# Substitutions in a minibinder against a RES family NAD+ phosphorylase

The target is a RES family NAD+ phosphorylase from Cytophagales, or possibly one domain of it.

Target sequence: MGTIQVYRLQKSKHNSTTLLGTGAKLSGGRWNVCGTPLIYTAASTSLAILEVRVHLGILPTTKYPPLNMVVIELPEECIYEFYPSDLPDDWNEVPASDCCQQFLAPFLEPGNKLAFSVPSAVNPFERNILINPLHSDIRRVFVREFYPFTMDSRLFQDIMV

Starting binder sequence: GDEDEDEEDEDEVNAAIDALTDPEWIEFAADLLFQYLRTVTDPAERERVKRQIRRLLRMFAEKGDADDYRELFAEFRRVAQ

Predicted structure:
Amino acid sequence: MGTIQVYRLQKSKHNSTTLLGTGAKLSGGRWNVCGTPLIYTAASTSLAILEVRVHLGILPTTKYPPLNMVVIELPEECIYEFYPSDLPDDWNEVPASDCCQQFLAPFLEPGNKLAFSVPSAVNPFERNILINPLHSDIRRVFVREFYPFTMDSRLFQDIMV
Amino acid sequence: GDEDEDEEDEDEVNAAIDALTDPEWIEFAADLLFQYLRTVTDPAERERVKRQIRRLLRMFAEKGDADDYRELFAEFRRVAQ
């Protein structure tokens, strides 16, 4: 029985609420309706970085504010895997439709799985790990580290005309 | 730059801003623009960035925590001077 590490970039002010899924609860996201908490993570640090870059990629900036790379650990056995063939045809649409929210909702009910591996809409060769903070096994999920992280400025420099 | 090109670029940025639904992402976007605004001296560009920040703040007011909103708004006032 092994564990896996998953990753999330966040501001330090959110460190104490990392496992609450509050931001996603307030707004909804690709995989959760508004009102349902869900913790969004990336299976690799590089994917976490890429997803931040994609979400914010055309905003003018010369540097990013300080971030933390958060290392979250959970039992691998608690992760149910979905692959593109399992998902609605438009799962990766931008902007997101409600299809993934509808697809995942029954699995977020009590008594189902703690976590889900899904392809990333940003890079479908990698995985996002979605953790249900309301599942009873959430107590087997741990935040192991908060690493100070500075985005390499070359990722975010554009020539502005 | 081309007036039509500048307008198209601003529309694209506004669409990207509007796509940010999570208040944590909206807050992060605002922080990025605060840091950028501190470096901009061109009045037209300063006003463009201020419009983007106001858009983010309106979105955050609807979706985010009220104490966090007050902090963001206070920072905007300081940077926009």
């Amino acid at each position: 029985m092994g564990t896996i590490q998953v990753y999330r970039l966040q501001k330090s002010k959110h460190n104490s609420t990392t496992l609450l899924g509050t931001g996603a609860k307030l707004s909804g996201g690709r995989w959760n309706v508004c009102g349902t908490p869900l913790i969004y993570t990336a299976a690799s640090t590089s994917l976490a970085i890429l997803e931040v870059r994609v979400h914010l990629g055309i905003l003018p900036t010369t540097k990013y504010p300080p971030l933390n790379m958060v290392v979250i650990e959970l039992p691998e056995e608690c992760i149910y895997e979905f692959y593109p063939s399992d998902l609605p045809d438009d799962w990766n649409e931008v902007p997101a439709s409600d299809c993934c929210q509808q697809f995942l909702a029954p699995f977020l009910e009590p008594g189902n799985k703690l976590a889900f591996s899904v392809p990333s809409a940003v890079n479908p060769f990698e995985r996002n790990i979605l953790i249900n903070p309301l599942h009873s096994d959430i107590r087997r999920v741990f935040v192991r580290e908060f690493y100070p992280f500075t985005m390499d400025s070359r990722l975010f420099q554009d020539i502005m005309v | 730059g081309d007036e039509d090109e500048d307008e198209e670029d601003e529309d694209e940025v506004n669409a990207a801003i509007d796509a940010l639904t999570d208040p944590e992402w909206i807050e992060f976007a605002a922080d990025l623009l605060f840091q950028y605004l501190r470096t901009v001296t061109d009045p037209a560009e300063r006003e463009r960035v201020k419009r983007q920040i106001r858009r983010l703040l309106r979105m955050f007011a609807e979706k985010g925590d009220a104490d966090d909103y007050r902090e963001l708004f206070a920072e905007f006032r300081r940077v926009a001077q």

All structures and binding effects described here are computed predictions, not measurements.

## Design 1: Glu24Phe + Leu32Gln

The starting binder is the first template, the best design so far and the basis for comparison. In its second helix, Glu24 forms a salt bridge with target Arg8 and touches His14, while Leu32 rests against target Leu56, Leu59, Thr61 and Tyr64.

The pair is predicted to impair binding, and the binder cannot be placed reliably. Losing a charge pair and putting an amide among largely nonpolar neighbors could each be responsible.

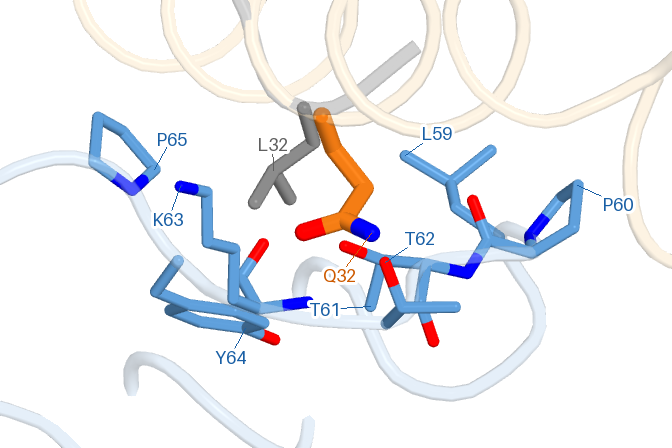
Leu32Gln overlaid on the template's pose near target Leu59, Thr61 and Tyr64, with the old side chain gray, the new one orange and target residues blue. These views use one predicted model apiece and draw its polar contacts as dashes; the text goes by what most predictions agree on, which may be fewer bonds.

## Design 2: Leu20Ala

Binder Leu20, in the loop between the first two helices, lies against target His55 and Leu56.

Alanine is predicted to impair binding and leaves the docking uncertain. A methyl group probably cannot cover the helical surface that leucine reaches.

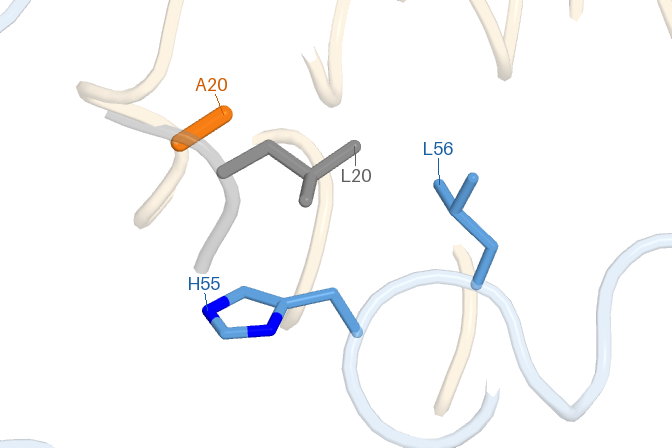
Leu20Ala overlaid on the template's pose, beside target His55 and Leu56.

## Design 3: Val13Tyr + Glu27Tyr

Val13, in the binder's first helix, only grazes target Ile58 and Leu59. Glu27, in the second, forms salt bridges with target Lys11 and Lys13 and a hydrogen bond with His14.

Together the tyrosines are predicted to impair binding, and no dependable arrangement emerges. Removing a carboxylate from this basic patch is a plausible cause, though added bulk at position 13 may contribute.

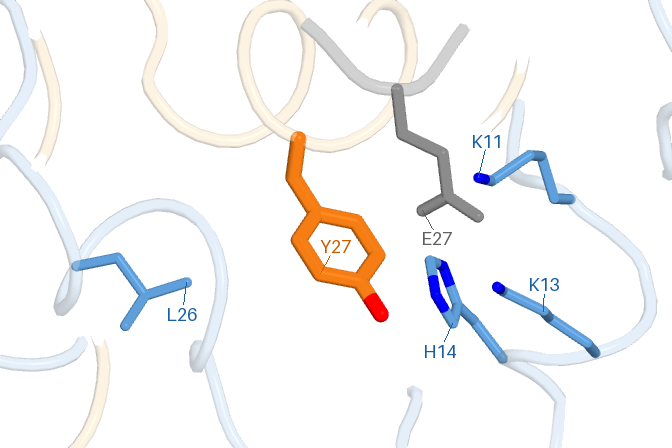
Glu27Tyr with target Lys11, Lys13, His14 and Leu26.

## Design 4: Leu20Phe + Thr21Asn

Both substitutions fall in the binder loop, where Leu20 meets target His55 and Leu56 and Thr21 makes a backbone hydrogen bond to target Ser27.

This combination is predicted to impair binding, with the binder's position unresolved. Given the alanine result, position 20 may need leucine's particular shape in this template, but asparagine could instead be disturbing the loop.

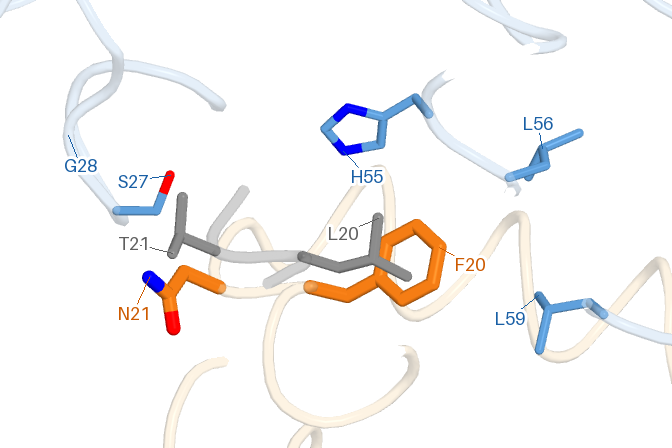
Leu20Phe + Thr21Asn near target Ser27, His55 and Leu56.

## Design 5: Trp25Tyr + Leu33Val

In the binder's second helix, Trp25 covers target Val52, His55 and Leu56, and Leu33 touches target Pro60.

The two changes are predicted to impair binding, and the modelled complex is too uncertain to interpret. Both shrink a side chain, and valine also suits helices less well than leucine, but their effects cannot be separated.

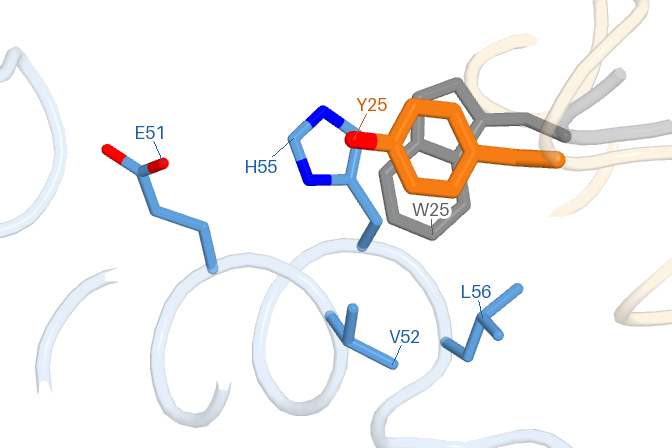
Trp25Tyr overlaid on the template's pose, with target Glu51, Val52, His55 and Leu56.

## Design 6: Trp25Asp

Here binder Trp25 changes alone, replacing the ring that sits on target Val52, His55 and Leu56.

Aspartate is predicted to impair binding and yields no trustworthy placement. A short, charged side chain probably leaves this patch uncovered and may be repelled by nearby target Glu51.

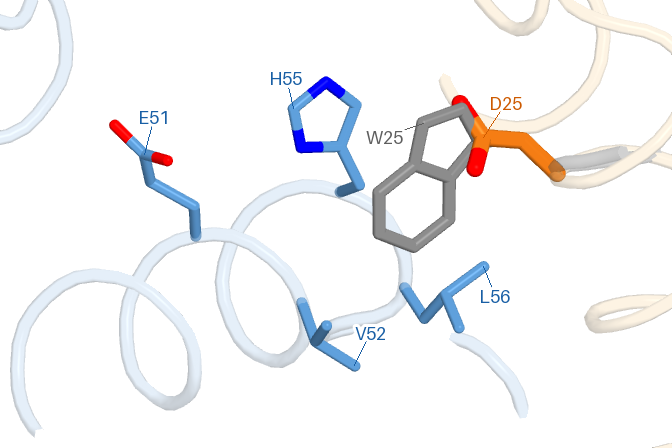
Trp25Asp overlaid on the template's pose, with target Glu51, Val52, His55 and Leu56.

## Design 7: Phe28Glu

Phe28, in the binder's second helix, nestles against target Lys11, Leu56 and Leu67.

Glutamate here is predicted to impair binding, again without a settled orientation. Although a lysine is close, burying a charge beside leucines likely costs more than a salt bridge could repay.

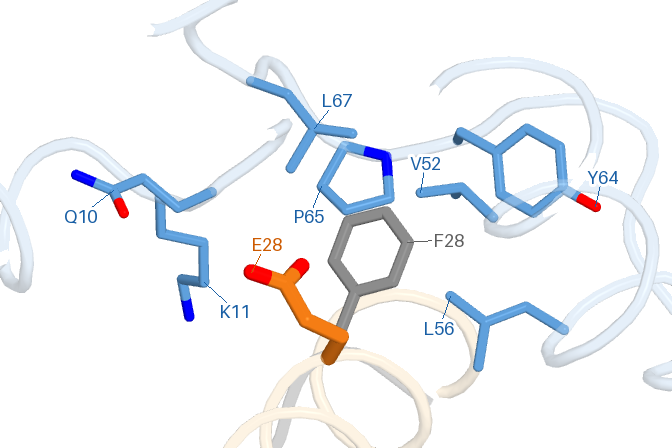
Phe28Glu among target residues including Lys11, Leu56 and Leu67.

## Design 8: Leu20Ala + Asp31Tyr

Binder Leu20 contacts target His55 and Leu56. Asp31, in the second helix, forms a salt bridge with target Lys11 and touches Pro65.

The pair is predicted to impair binding, and the docking is unreliable. Leu20Ala does this by itself, so the result shows only that tyrosine does not rescue it.

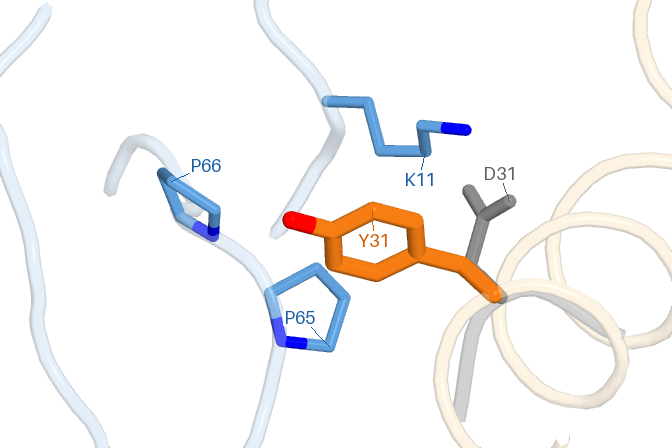
Asp31Tyr overlaid on the template's pose, near target Lys11, Pro65 and Pro66.

## Design 9: Ala16Phe + Gln35Glu

Ala16, in the binder's first helix, just brushes target Ile58. Gln35, in the second, leans on target Lys63.

These substitutions are predicted to improve binding greatly, and this design becomes the template.

Phe16 spreads across target His55, Leu56, Ile58 and Leu59. Glu35 stays against Lys63 and adds a backbone hydrogen bond to target Thr62. Binder Thr21 and Thr39 gain contacts with Ser27 and Thr62 respectively, while Ile17 loses Leu59, Leu20 loses Leu56 and Phe28 loses Lys11. The ring probably fills hydrophobic space that alanine left empty, and the acid may complement Lys63, but neither is tested alone.

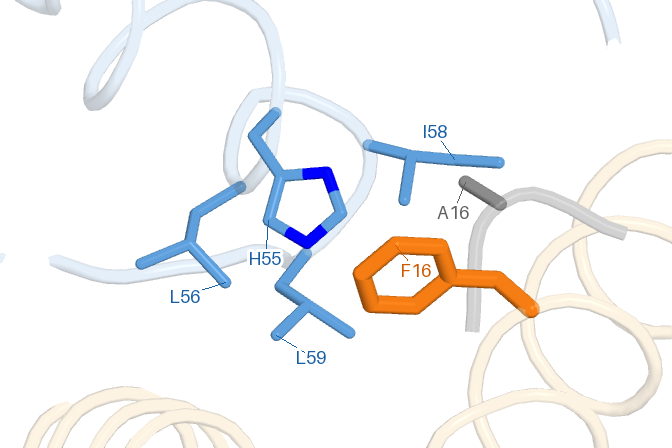
Ala16Phe with target His55, Leu56, Ile58 and Leu59.

## Design 10: Phe28Met

In the new template, binder Phe28 is surrounded by target Val52, Leu56, Tyr64, Pro65 and Leu67.

Methionine is predicted to improve binding and is carried forward.

Met28 touches only target Lys11 and Leu56. Elsewhere, binder Phe16 loses His55, Thr21 loses Ser27 and Leu32 loses Leu59, so the contacts do not explain the gain. A flexible side chain may fit with less strain than a rigid ring while remaining nonpolar, unlike the glutamate tried earlier.

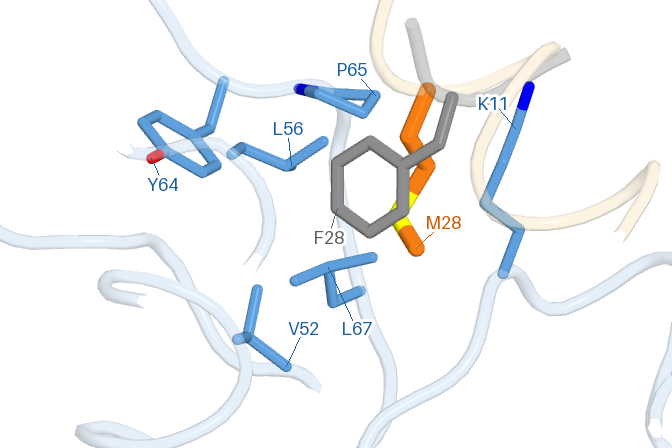
Phe28Met among target Lys11, Val52, Leu56, Tyr64, Pro65 and Leu67.

## Design 11: Pro23Val + Trp25Tyr

Pro23, at the start of the binder's second helix, touches target Leu26. Trp25 lies on target Val52, His55 and Leu56.

The pair is predicted to improve binding, making this the new template.

Val23 contacts target Gly23, Leu26 and Ser27, with a backbone hydrogen bond to Ser27. Tyr25 keeps Val52 and His55 but gives up Leu56. Binder Phe16, Ile17 and Lys63 gain target Gly57, Leu59 and Ser27 respectively, while Asp22 loses Gly23 and Glu24 loses His14.

Valine has the backbone NH that proline lacks, which may help it settle against this target helix, though neither substitution is isolated. Trp25Tyr also appears in design 5, so its earlier outcome may reflect Leu33Val or the different template.

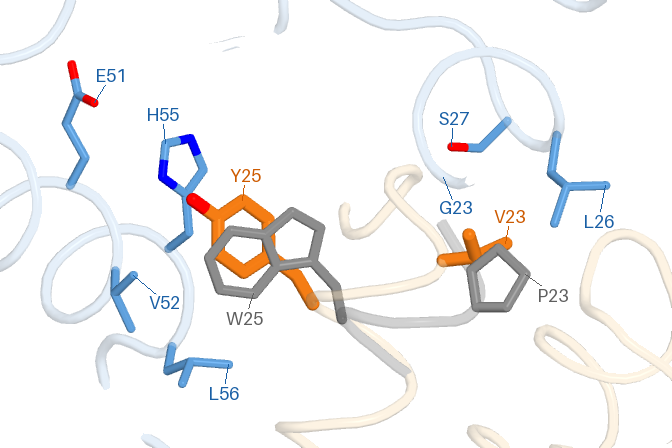
Pro23Val + Trp25Tyr with target Gly23, Leu26, Ser27, Val52, His55 and Leu56.

## Design 12: Asp22Ser + Asp65Leu

These binder aspartates lie in loops at the rim of the interface, Asp22 skimming target Ser27 and Asp65 skimming target Leu26.

Replacing both is predicted to impair binding, so the template stays.

Ser22 remains marginal, and Leu65 settles onto Leu26. Binder Val13, Phe16 and Glu27 gain some packing, but Ile17 loses target Leu59, binder Lys63 loses Ser27, and the salt bridge from binder Asp68 to target Lys13 disappears. The added hydrophobic contact may not compensate for these losses.

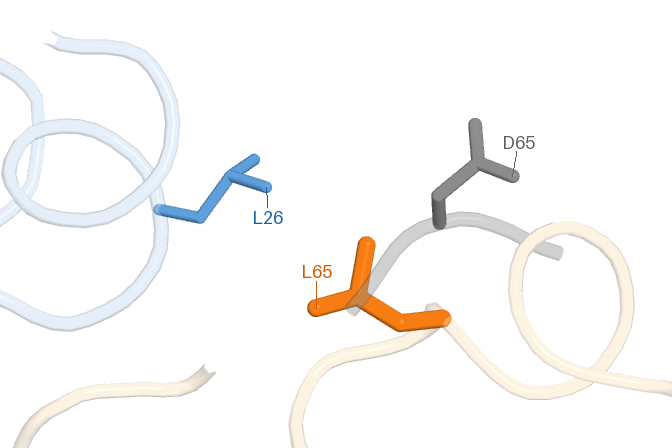
Asp65Leu beside target Leu26, with the old binder overlaid on the new pose.

## Design 13: Glu12Ile + Asp68Glu

Glu12, in the binder's first helix, rests on target Ile58. Asp68, in the fourth, forms a salt bridge with target Lys13.

This design is predicted to impair binding and is set aside.

Ile12 hardly reaches Ile58, and Glu68 touches Lys13 without the salt bridge. Binder Phe16 trades Gly57 for His55, Met28 loses Lys11, and Glu24 and Glu27 gain packing on His14 and Lys13 respectively. Length may matter at both sites: isoleucine is shorter than glutamate, and the extra methylene at position 68 may misplace the charge.

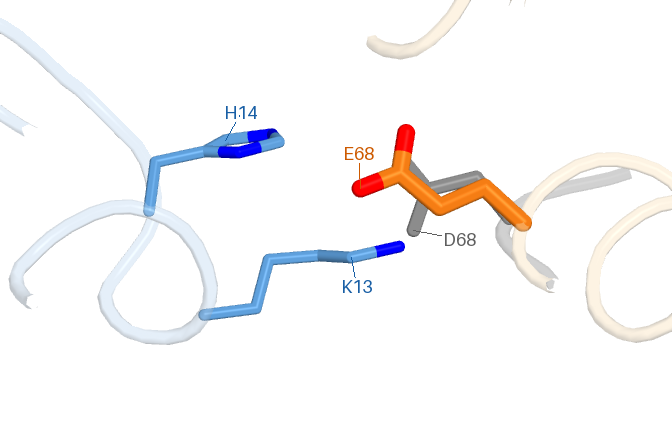
Asp68Glu with target Lys13 and His14.

## Design 14: Val13Ile + Asp22Ser

Binder Val13 makes only glancing contact with target Ile58 and Leu59, as Asp22 does with target Ser27.

Predicted binding is essentially unchanged, and the template is kept.

Ile13 now presses on Ile58, Ser22 stays peripheral, and binder Glu35 regains a backbone hydrogen bond to target Thr62. These additions apparently matter little. Since Asp22Ser is tolerated here, Asp65Leu is the likelier problem in design 12.

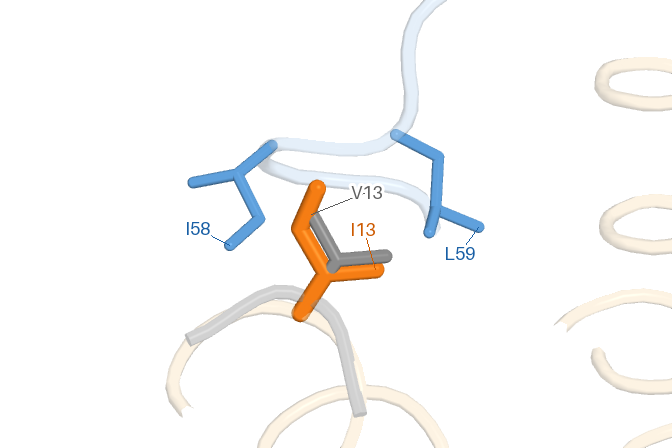
Val13Ile beside target Ile58 and Leu59.

## Design 15: Leu32Ile

Binder Leu32 sits against target Leu56, Thr61 and Tyr64, with a backbone hydrogen bond to Thr61.

The switch to isoleucine is predicted to impair binding and is not adopted.

Ile32 keeps those neighbors and adds target Pro65, but the hydrogen bond is gone. Branching next to the backbone may shift the helix against the target loop, suggesting that hydrophobicity alone is not enough here.

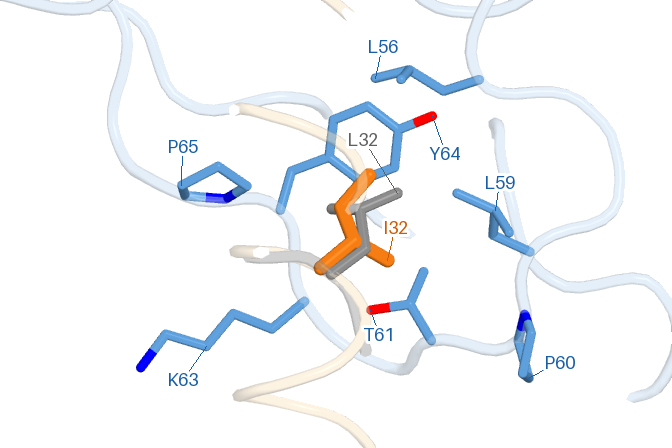
Leu32Ile among target residues including Leu56, Thr61, Tyr64 and Pro65.

## The resulting binder

Design 11 is the best overall, carrying Ala16Phe + Pro23Val + Trp25Tyr + Phe28Met + Gln35Glu. It is predicted to bind far better than the starting binder, with a confidently modelled interface.

Final binder sequence: GDEDEDEEDEDEVNAFIDALTDVEYIEMAADLLFEYLRTVTDPAERERVKRQIRRLLRMFAEKGDADDYRELFAEFRRVAQ

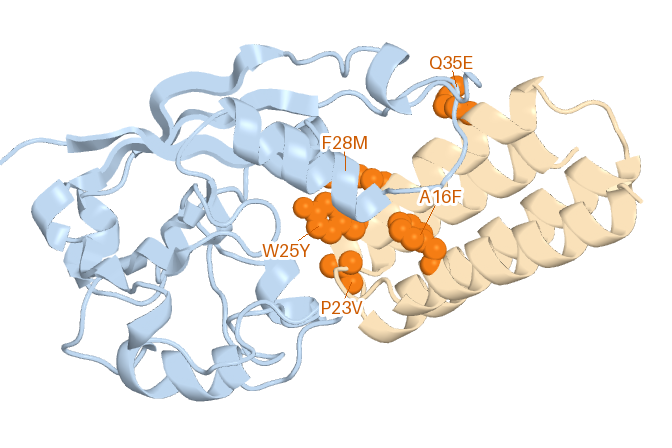
The final complex, with the target pale blue, the binder pale orange and side chains that differ from the start shown as orange spheres.

## What the target wants

The predictions favor well-fitted hydrophobic cover over the target stretch from Val52 to Tyr64. On the binder, this means a large ring at position 16 over Leu56 to Leu59, an aromatic at 25 against Val52 and His55, flexible methionine at 28, and leucine at 32. Binder Ile17, Leu33 and Tyr36 extend the cover to target Leu59 and Pro60, while Val23 meets Leu26 and Ser27. The preferences at 16, 23 and 35 rest on paired substitutions.

The predictions also favor keeping acids opposite the target's basic residues: Glu24 at Arg8, Glu27 and Asp31 at Lys11, Glu27, Asp68 and Glu71 at Lys13, and Glu35 beside Lys63.

They disfavor acids at binder positions 25 and 28, isoleucine at 32 and, at least in the starting binder, alanine at 20. Designs that trade interface acids for hydrophobic residues also fare worse, although each carries a second change. Extra contacts alone, whether at the rim or at position 32, do not guarantee better predicted binding.